The target is a DUF4258 domain-containing protein from Candidatus Woesebacteria.

Target sequence: MERNYGGVIWTNHALERLNQRNITQRDAWATFQHPDQSRYAKTKGTWIFYKTYGNEKYEVVGKKNERGEWIIMTVWSRPVYGEERKAVVHVPFWLKILRKIFGVR

Starting minibinder: DYVQRQIDYYLRRYRGNRRKQEFLRKLDLAYRLIQREFQEKRRELYEFFDPGDPSFQEGLRYYQREARLADRVVLRLLYSRLAQIDREEQ

Predicted complex (target, then binder):
Amino acid sequence: MERNYGGVIWTNHALERLNQRNITQRDAWATFQHPDQSRYAKTKGTWIFYKTYGNEKYEVVGKKNERGEWIIMTVWSRPVYGEERKAVVHVPFWLKILRKIFGVR
Amino acid sequence: DYVQRQIDYYLRRYRGNRRKQEFLRKLDLAYRLIQREFQEKRRELYEFFDPGDPSFQEGLRYYQREARLADRVVLRLLYSRLAQIDREEQ
Repeated sequence: MERNYGGVIWTNHALERLNQRNITQRDAWATFQHPDQSRYAKTKGTWIFYKTYGNEKYEVVGKKNERGEWIIMTVWSRPVYGEERKAVVHVPFWLKILRKIFGVR
Repeated sequence: DYVQRQIDYYLRRYRGNRRKQEFLRKLDLAYRLIQREFQEKRRELYEFFDPGDPSFQEGLRYYQREARLADRVVLRLLYSRLAQIDREEQ
């Protein structure tokens, strides 16, 4: 995962979220570039880009800087028709903490 | 926070039991780290989303559900391990 990808800048926070949520940078970029819907968050000064891939709704938060460059600030993936249909692949962060402290995989 | 109160109670309850103390200290550390990470993740929602945004509410529900699951697992570990130590010390 790269800080400069697809002609936009990615914060360290956004890259961390890609890894934590098992979202490829390519899919997040496609959500930014070709969204189904976009919204402006007036109180935060940010844009939210939405794209649905089957049972998952991807949401990418971005903001333009003063030079007109896009900065991707965070990314989300949530179930569309119910809870957590996608979550089977990754170990949740809190289970990783338990495994580390108790030395159990 | 009920889970933290349970851990704190048993840390005091079993001061004289070396095996239980070692386990409880590790569990306390793990639970405090987990709660700190949940607090940070919830703060992210307030930082990047308007509260009236559907994405804010959906994200909040997601982290609430994950926190409940983590609490359940931590409580199960707490009681099952203490019971196991009791059985082994008979």

All structures here are computed, and every verdict on binding is a prediction from scoring a modelled interface, with nothing measured.

The first variant puts Pro54Gln and Gly59Asn into the binder and scores level with the starting design, which remains the parent. Gly59 only grazes target Trp76 and Arg78, whereas Asn59 hydrogen-bonds to target Glu59 and Arg78. Gln54 gives up the proline's faint contact with target Arg39. The new hydrogen bonds may simply repay the cost of taking polar groups out of water.

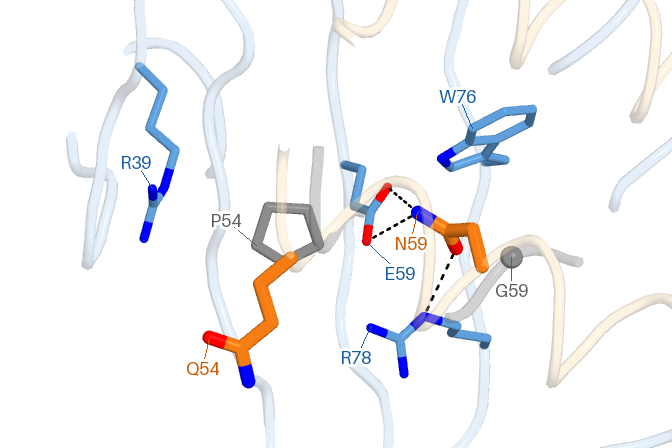
Gly59Asn and Pro54Gln, with old side chains in gray, new ones in orange, and target Arg39, Glu59, Trp76 and Arg78 in blue. In every panel, a dashed line is a polar contact in that particular model; a bond that most other predictions lack is treated as absent in the text.

Tyr46Leu with Phe49Tyr leaves predicted affinity about the same, and the pair is not kept. In the binder's loop, Tyr49 still lies against target Ile48, trades Val61 for Trp76 and adds a hydrogen bond to Glu59. Meanwhile, position 46 loses its backbone hydrogen bond to target Lys44, and binder Ser55 loses its bond to target Glu59, so gains and losses may cancel.

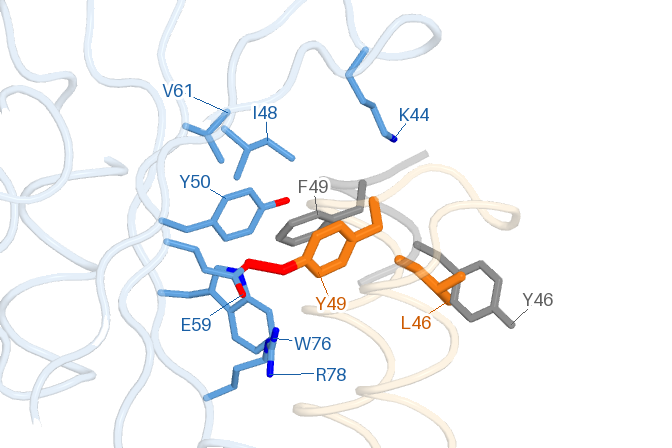
Phe49Tyr and Tyr46Leu near target Lys44, Ile48, Glu59, Val61 and Trp76.

Leu29Met plus Leu69Phe makes no real difference to the score, so the parent stands. Met29 in binder helix 2 rests on target Ile101, and Phe69 in helix 3 on target Trp94, just as the leucines do. Both sites appear to accept another hydrophobic side chain without rewarding it.

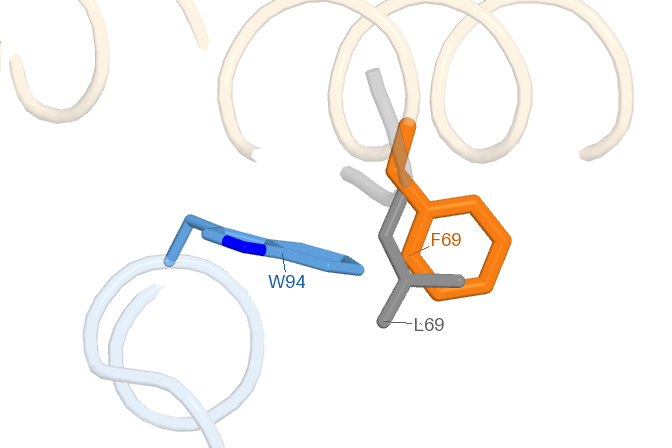
Leu69Phe beside target Trp94.

Phe48Tyr together with Glu58Arg is predicted to improve binding, and this variant becomes the parent. At the end of helix 2, Tyr48 keeps the ring's contacts with target Met73 and Thr74, reaches Val61 and gains a backbone hydrogen bond to Thr46. Position 58 is a mixed exchange: it escapes repulsion from target Glu59, but its salbridge partner, target Arg78, now faces another positive charge. Better seating of residue 48 is a plausible explanation, though the two mutations are not separated.

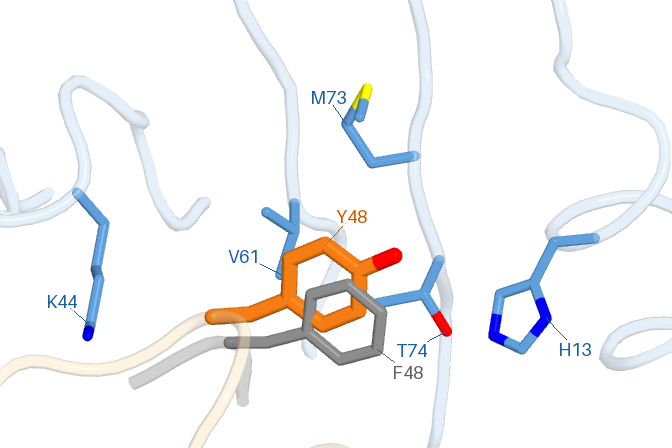
Phe48Tyr among target His13, Lys44, Val61, Met73 and Thr74.

Ala30Met scores far below the parent and is discarded. Ala30, in helix 2, sits directly against target Ile101. The methionine variant cannot be placed reliably on the target, so there are no new contacts to interpret. My inference is that the helices approach too closely here to admit a long side chain.

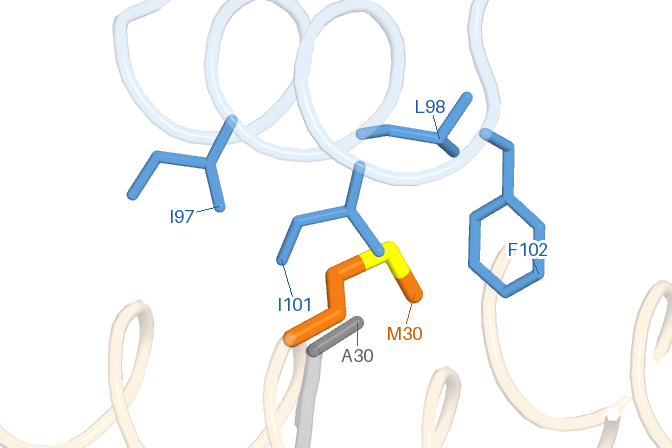
Ala30Met with target Ile97, Leu98, Ile101 and Phe102.

With Lys41Glu and Phe49Tyr, predicted affinity increases, and both are carried forward. Binder Lys41 touches target Phe93 but holds a positive charge near Arg21. Glu41 forms a salt bridge with that arginine and also contacts target Trp76. Tyr49 retains target Ile48 and Trp76, adding Val61 and a hydrogen bond to Glu59. Since the earlier pair containing Phe49Tyr is neutral, turning repulsion into attraction at 41 looks the likelier cause, although the backgrounds differ.

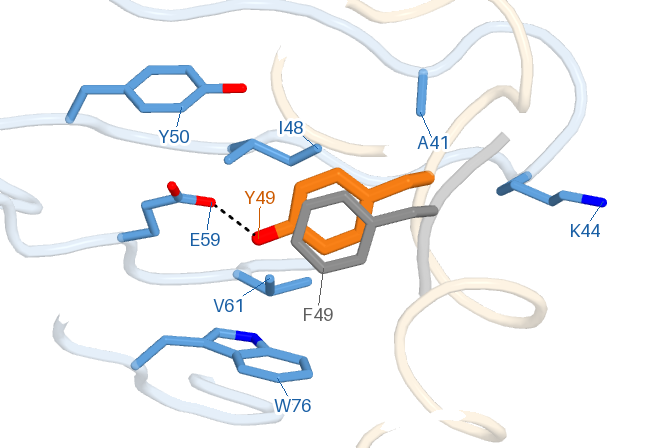
Phe49Tyr surrounded by target Ile48, Tyr50, Glu59, Val61 and Trp76.

Glu37Gln combined with Arg65Ala is inferior by the score and is dropped. Gln37 preserves the glutamate's hydrogen bond to target Gln20 and its contact with Phe93, but removes a negative charge facing an arginine-bearing helix. Ala65 cannot replace the salt bridge from Arg65 to target Glu84. Either lost charge could be responsible.

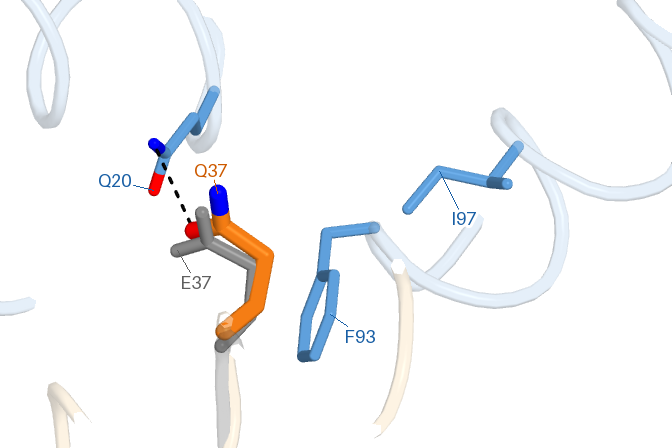
Glu37Gln next to target Gln20, Phe93 and Ile97.

On introducing Glu44Lys and Tyr48Phe, the modelled interface deteriorates sharply, and the parent is retained. Binder Glu44 hydrogen-bonds to target His13 and Thr74 and pairs with Arg17. Lysine still leans on target His13 and Trp76 but makes none of those polar interactions. Phe48 keeps the backbone hydrogen bond to target Thr46 while losing its packing there. The broken network at 44 is the more conspicuous damage, but both mutations may contribute.

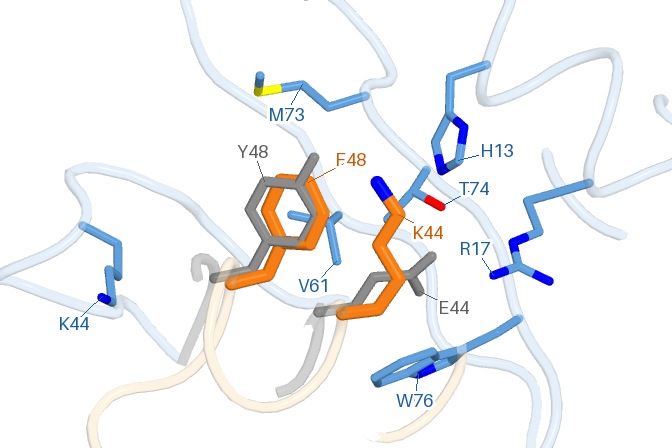
Tyr48Phe and Glu44Lys with target His13, Arg17, Met73, Thr74 and Trp76.

The double charge reversal Glu37Lys and Glu66Lys is predicted to impair binding and is not adopted. Lys37 loses the hydrogen bond to target Gln20 and brings its charge near Arg17, while Lys66 loses the hydrogen bond to target Trp94. The salt bridge between binder Glu41 and target Arg21 also disappears. Lysine seems poorly matched to both sites, since it repels arginine and cannot accept a hydrogen bond from an indole NH.

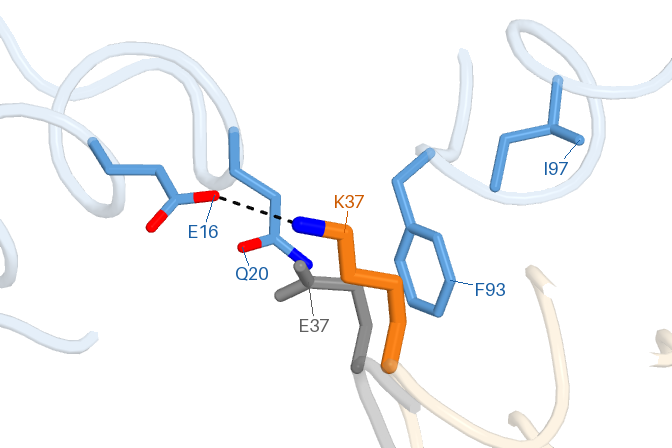
Glu37Lys near target Glu16, Gln20, Phe93 and Ile97.

Tyr49Lys with Val74Arg scores about even with the parent, which stays in place. Lys49 still lies along target Ile48 and Trp76, and replaces the hydrogen bond to Glu59 with a salt bridge. A hydrocarbon stem with a charged tip can apparently do much of the tyrosine's job. Arg74 retains only a trace of the valine's contact with target Leu98, with no evident net cost for the pair.

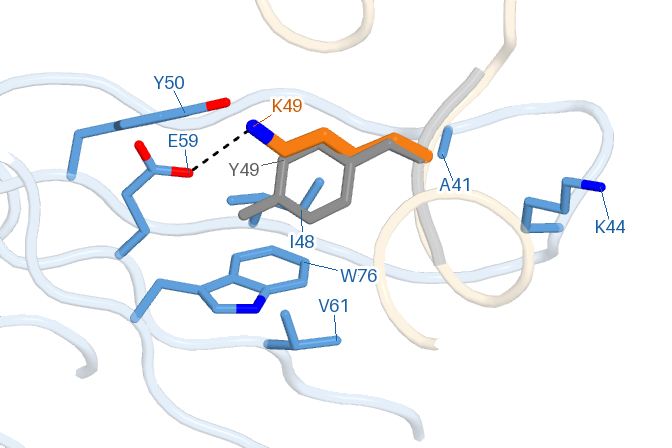
Tyr49Lys among target Ile48, Tyr50, Glu59, Val61 and Trp76.

For Glu37Arg plus Arg58Met, predicted affinity decreases steeply, and neither is kept. Arg37 has the same partners as the glutamate, target Gln20 and Phe93. Arg58 has no persistent partner in this parent, and Met58 merely brushes target Arg78. Elsewhere, packing is lost between binder Tyr48 and target Thr46, and between binder Tyr62 and target Arg78. These changes do not readily explain so large a drop, though a positive charge at 37 may be unwelcome near the target's arginines.

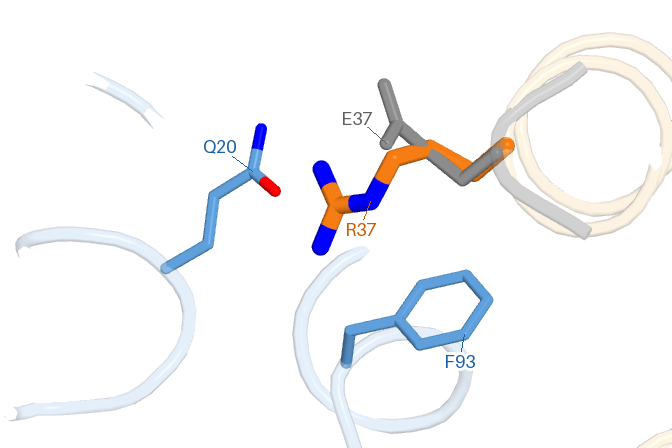
Glu37Arg beside target Gln20 and Phe93.

A variant carrying Leu45Val and Arg65Glu falls far below the parent in score and is set aside. Val45 still touches target Trp76, though a shorter, beta-branched residue may cover the ring less well and is less suited to a helix. Glu65 forfeits the salt bridge to target Glu84, and binder Tyr48 loses its packing against target Thr46. The penalty cannot be assigned to either mutation alone.

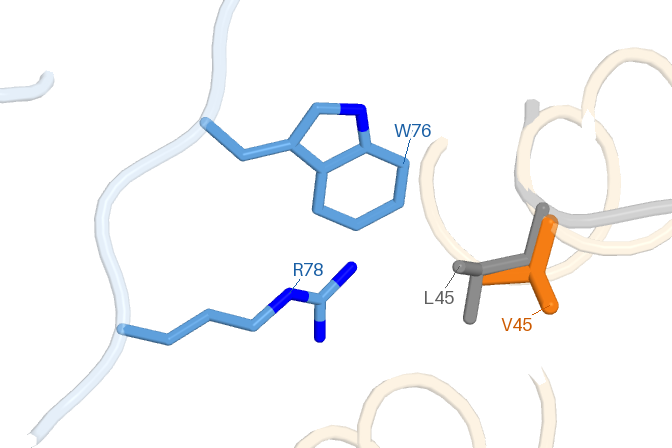
Leu45Val with target Trp76 and Arg78.

Leu27Trp and Val74Trp together lower predicted affinity, so the parent is unchanged. The tryptophans meet the same target residues as their predecessors, Phe102 and Leu98 respectively. However, binder Ile34 loses target Leu98, and binder Leu77 loses target Phe102. The large rings probably displace their neighbors from this hydrophobic helix without finding new partners.

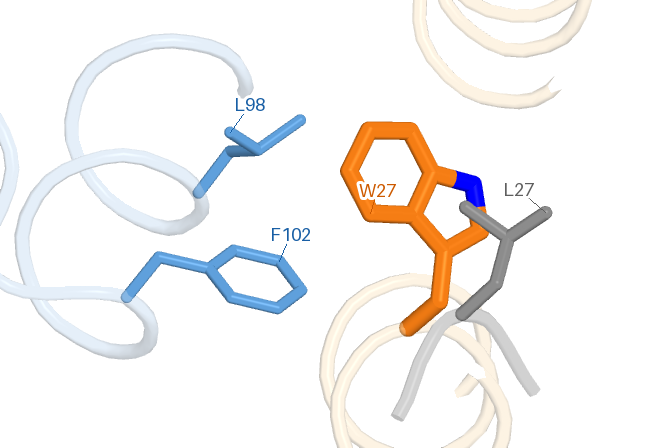
Leu27Trp near target Leu98 and Phe102.

Asp53Trp, on its own, scores above the parent and takes its place. In the binder's loop, Asp53 contacts only target Arg39, with which it forms a salt bridge. Trp53 spreads across target Arg39, Tyr40, Ala41 and Ile48, while binder Asp50 loses its contact with target Ala41 and its hydrogen bonds to the backbone of Lys42 and Thr43. Covering this strand surface with a broad ring seems to be worth more than the polar interactions surrendered.

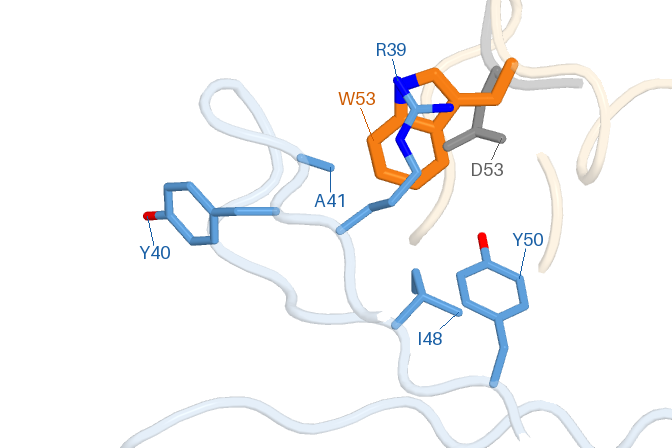
Asp53Trp with target Arg39, Tyr40, Ala41, Ile48 and Tyr50.

Glu41Tyr with Trp53Asp is predicted to impair binding severely, and the variant is rejected. Tyr41 lies against target Arg17, Arg21 and Trp76 but cannot form the glutamate's salt bridge to Arg21, and binder Glu37 loses its own bridge to that residue. Asp53 recovers its pairing with target Arg39 at the expense of the wider tryptophan contact. That reversal presumably explains part of the decline, with weaker charge complementarity at 41 possibly adding to it.

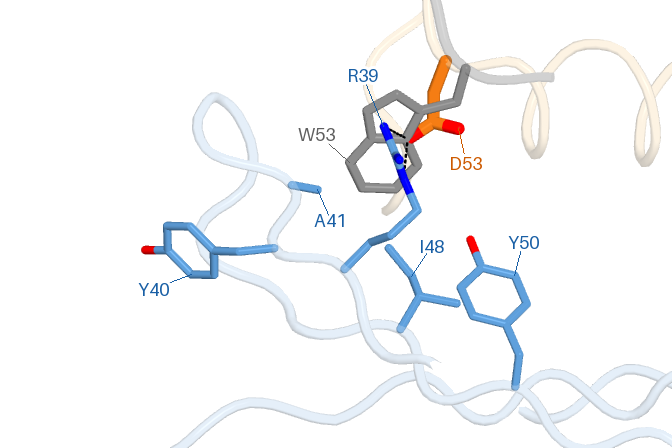
Trp53Asp beside target Arg39, Tyr40, Ala41, Ile48 and Tyr50.

With Glu37Gln and Val73Ala, the modelled interface deteriorates, and both are left behind. In this parent, Glu37 forms salt bridges with target Arg17 and Arg21. Glutamine loses them while keeping the hydrogen bond to target Gln20. Ala73 still meets target Trp94, with less surface to offer, and binder Val74 loses target Leu98. Both pairs containing Glu37Gln score lower, which suggests that the charge matters without isolating it.

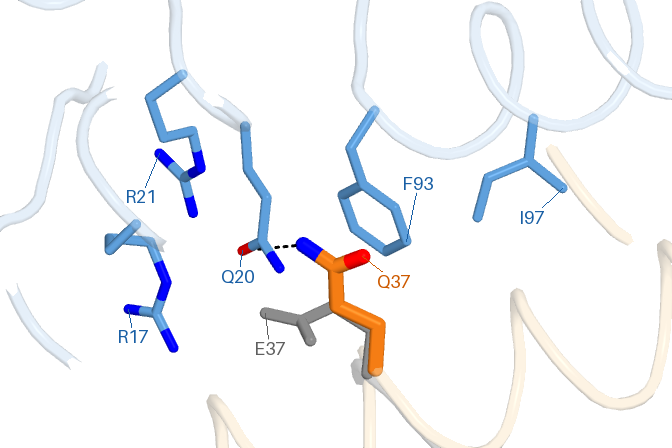
Glu37Gln among target Arg17, Gln20, Arg21, Phe93 and Ile97.

Phe23Tyr plus Leu77Lys is essentially neutral by the score and is not carried forward. Tyr23 rests on target Phe102 as the phenylalanine does. Position 77 shifts from target Phe102 to Leu98, presumably using the lysine's methylene groups. These positions seem to tolerate a polar tip as long as some nonpolar contact remains.

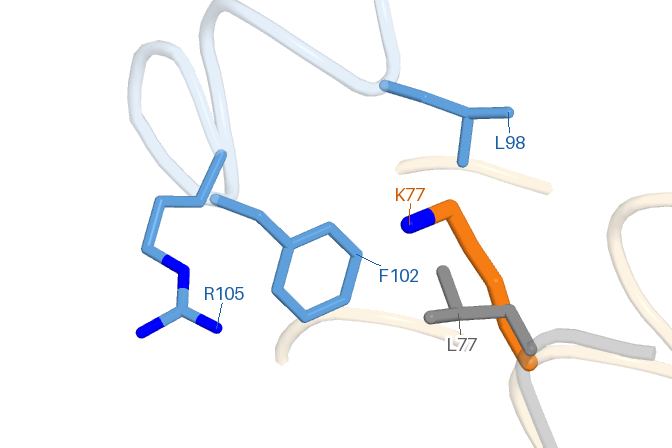
Leu77Lys near target Leu98, Phe102 and Arg105.

Tyr48Phe paired with Trp53Asp is markedly inferior by the score, so the parent holds. Asp53 again exchanges broad coverage of the strands for a salt bridge to target Arg39. Phe48 keeps target Val61, Met73 and Thr74 and the backbone hydrogen bond, but no longer fits against Thr46. Binder Glu37 also loses its bridge to target Arg21. The drop is larger than the gain from Asp53Trp alone, hinting that the tyrosine hydroxyl at 48 contributes too.

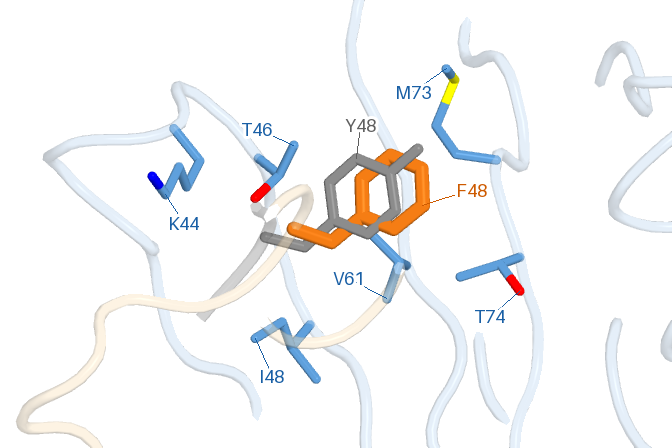
Tyr48Phe with target Lys44, Thr46, Ile48, Val61, Met73 and Thr74.

The best design overall carries Lys41Glu, Phe48Tyr, Phe49Tyr, Asp53Trp and Glu58Arg. It scores far above the start, and its interface is modelled with confidence.

Final sequence: DYVQRQIDYYLRRYRGNRRKQEFLRKLDLAYRLIQREFQEERRELYEYYDPGWPSFQRGLRYYQREARLADRVVLRLLYSRLAQIDREEQ

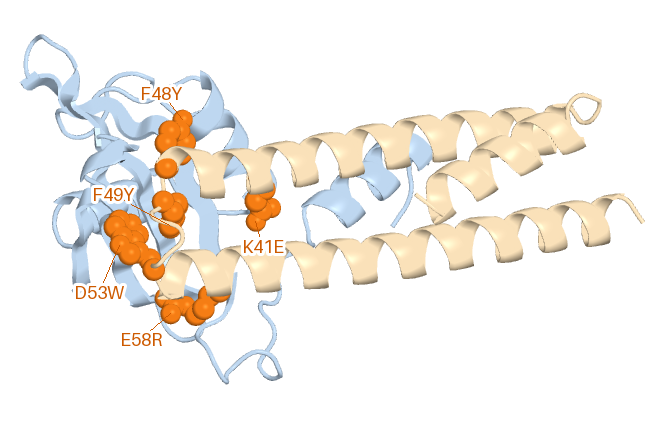
The whole final complex, with the target in pale blue, the binder in pale orange and side chains that differ from the start as orange spheres.

For this target, the predictions favor an acidic face on binder helix 2. Glu37, Glu41 and Glu44 together engage target Arg17 and Arg21, with hydrogen bonds to His13, Gln20 and Thr74. Over the target's strands they favor aromatic residues: Tyr48 against Thr46, Val61, Met73 and Thr74, and Trp53 across Arg39 to Ala41 and Ile48. Trp53 is the only gain shown by a single mutation. Binder position 49 appears to accept tyrosine or lysine, both of which cover target Ile48 and reach Glu59, while Leu45 against target Trp76 is best left alone.

Along the target helix from Phe93 to Phe102, the predictions favor a close hydrophobic fit, with a small Ala30 among binder Leu27, Ile34, Phe38, Val73 and Val74, and with Glu66 accepting a hydrogen bond from target Trp94. Binder positions 23, 29, 69 and 77 look more forgiving. The clearest thing to avoid is a long side chain at 30. On the less direct evidence of paired mutations, the predictions also disfavor neutralizing or reversing the glutamates at 37, 41 and 44, removing Arg65, and placing tryptophans at both 27 and 74.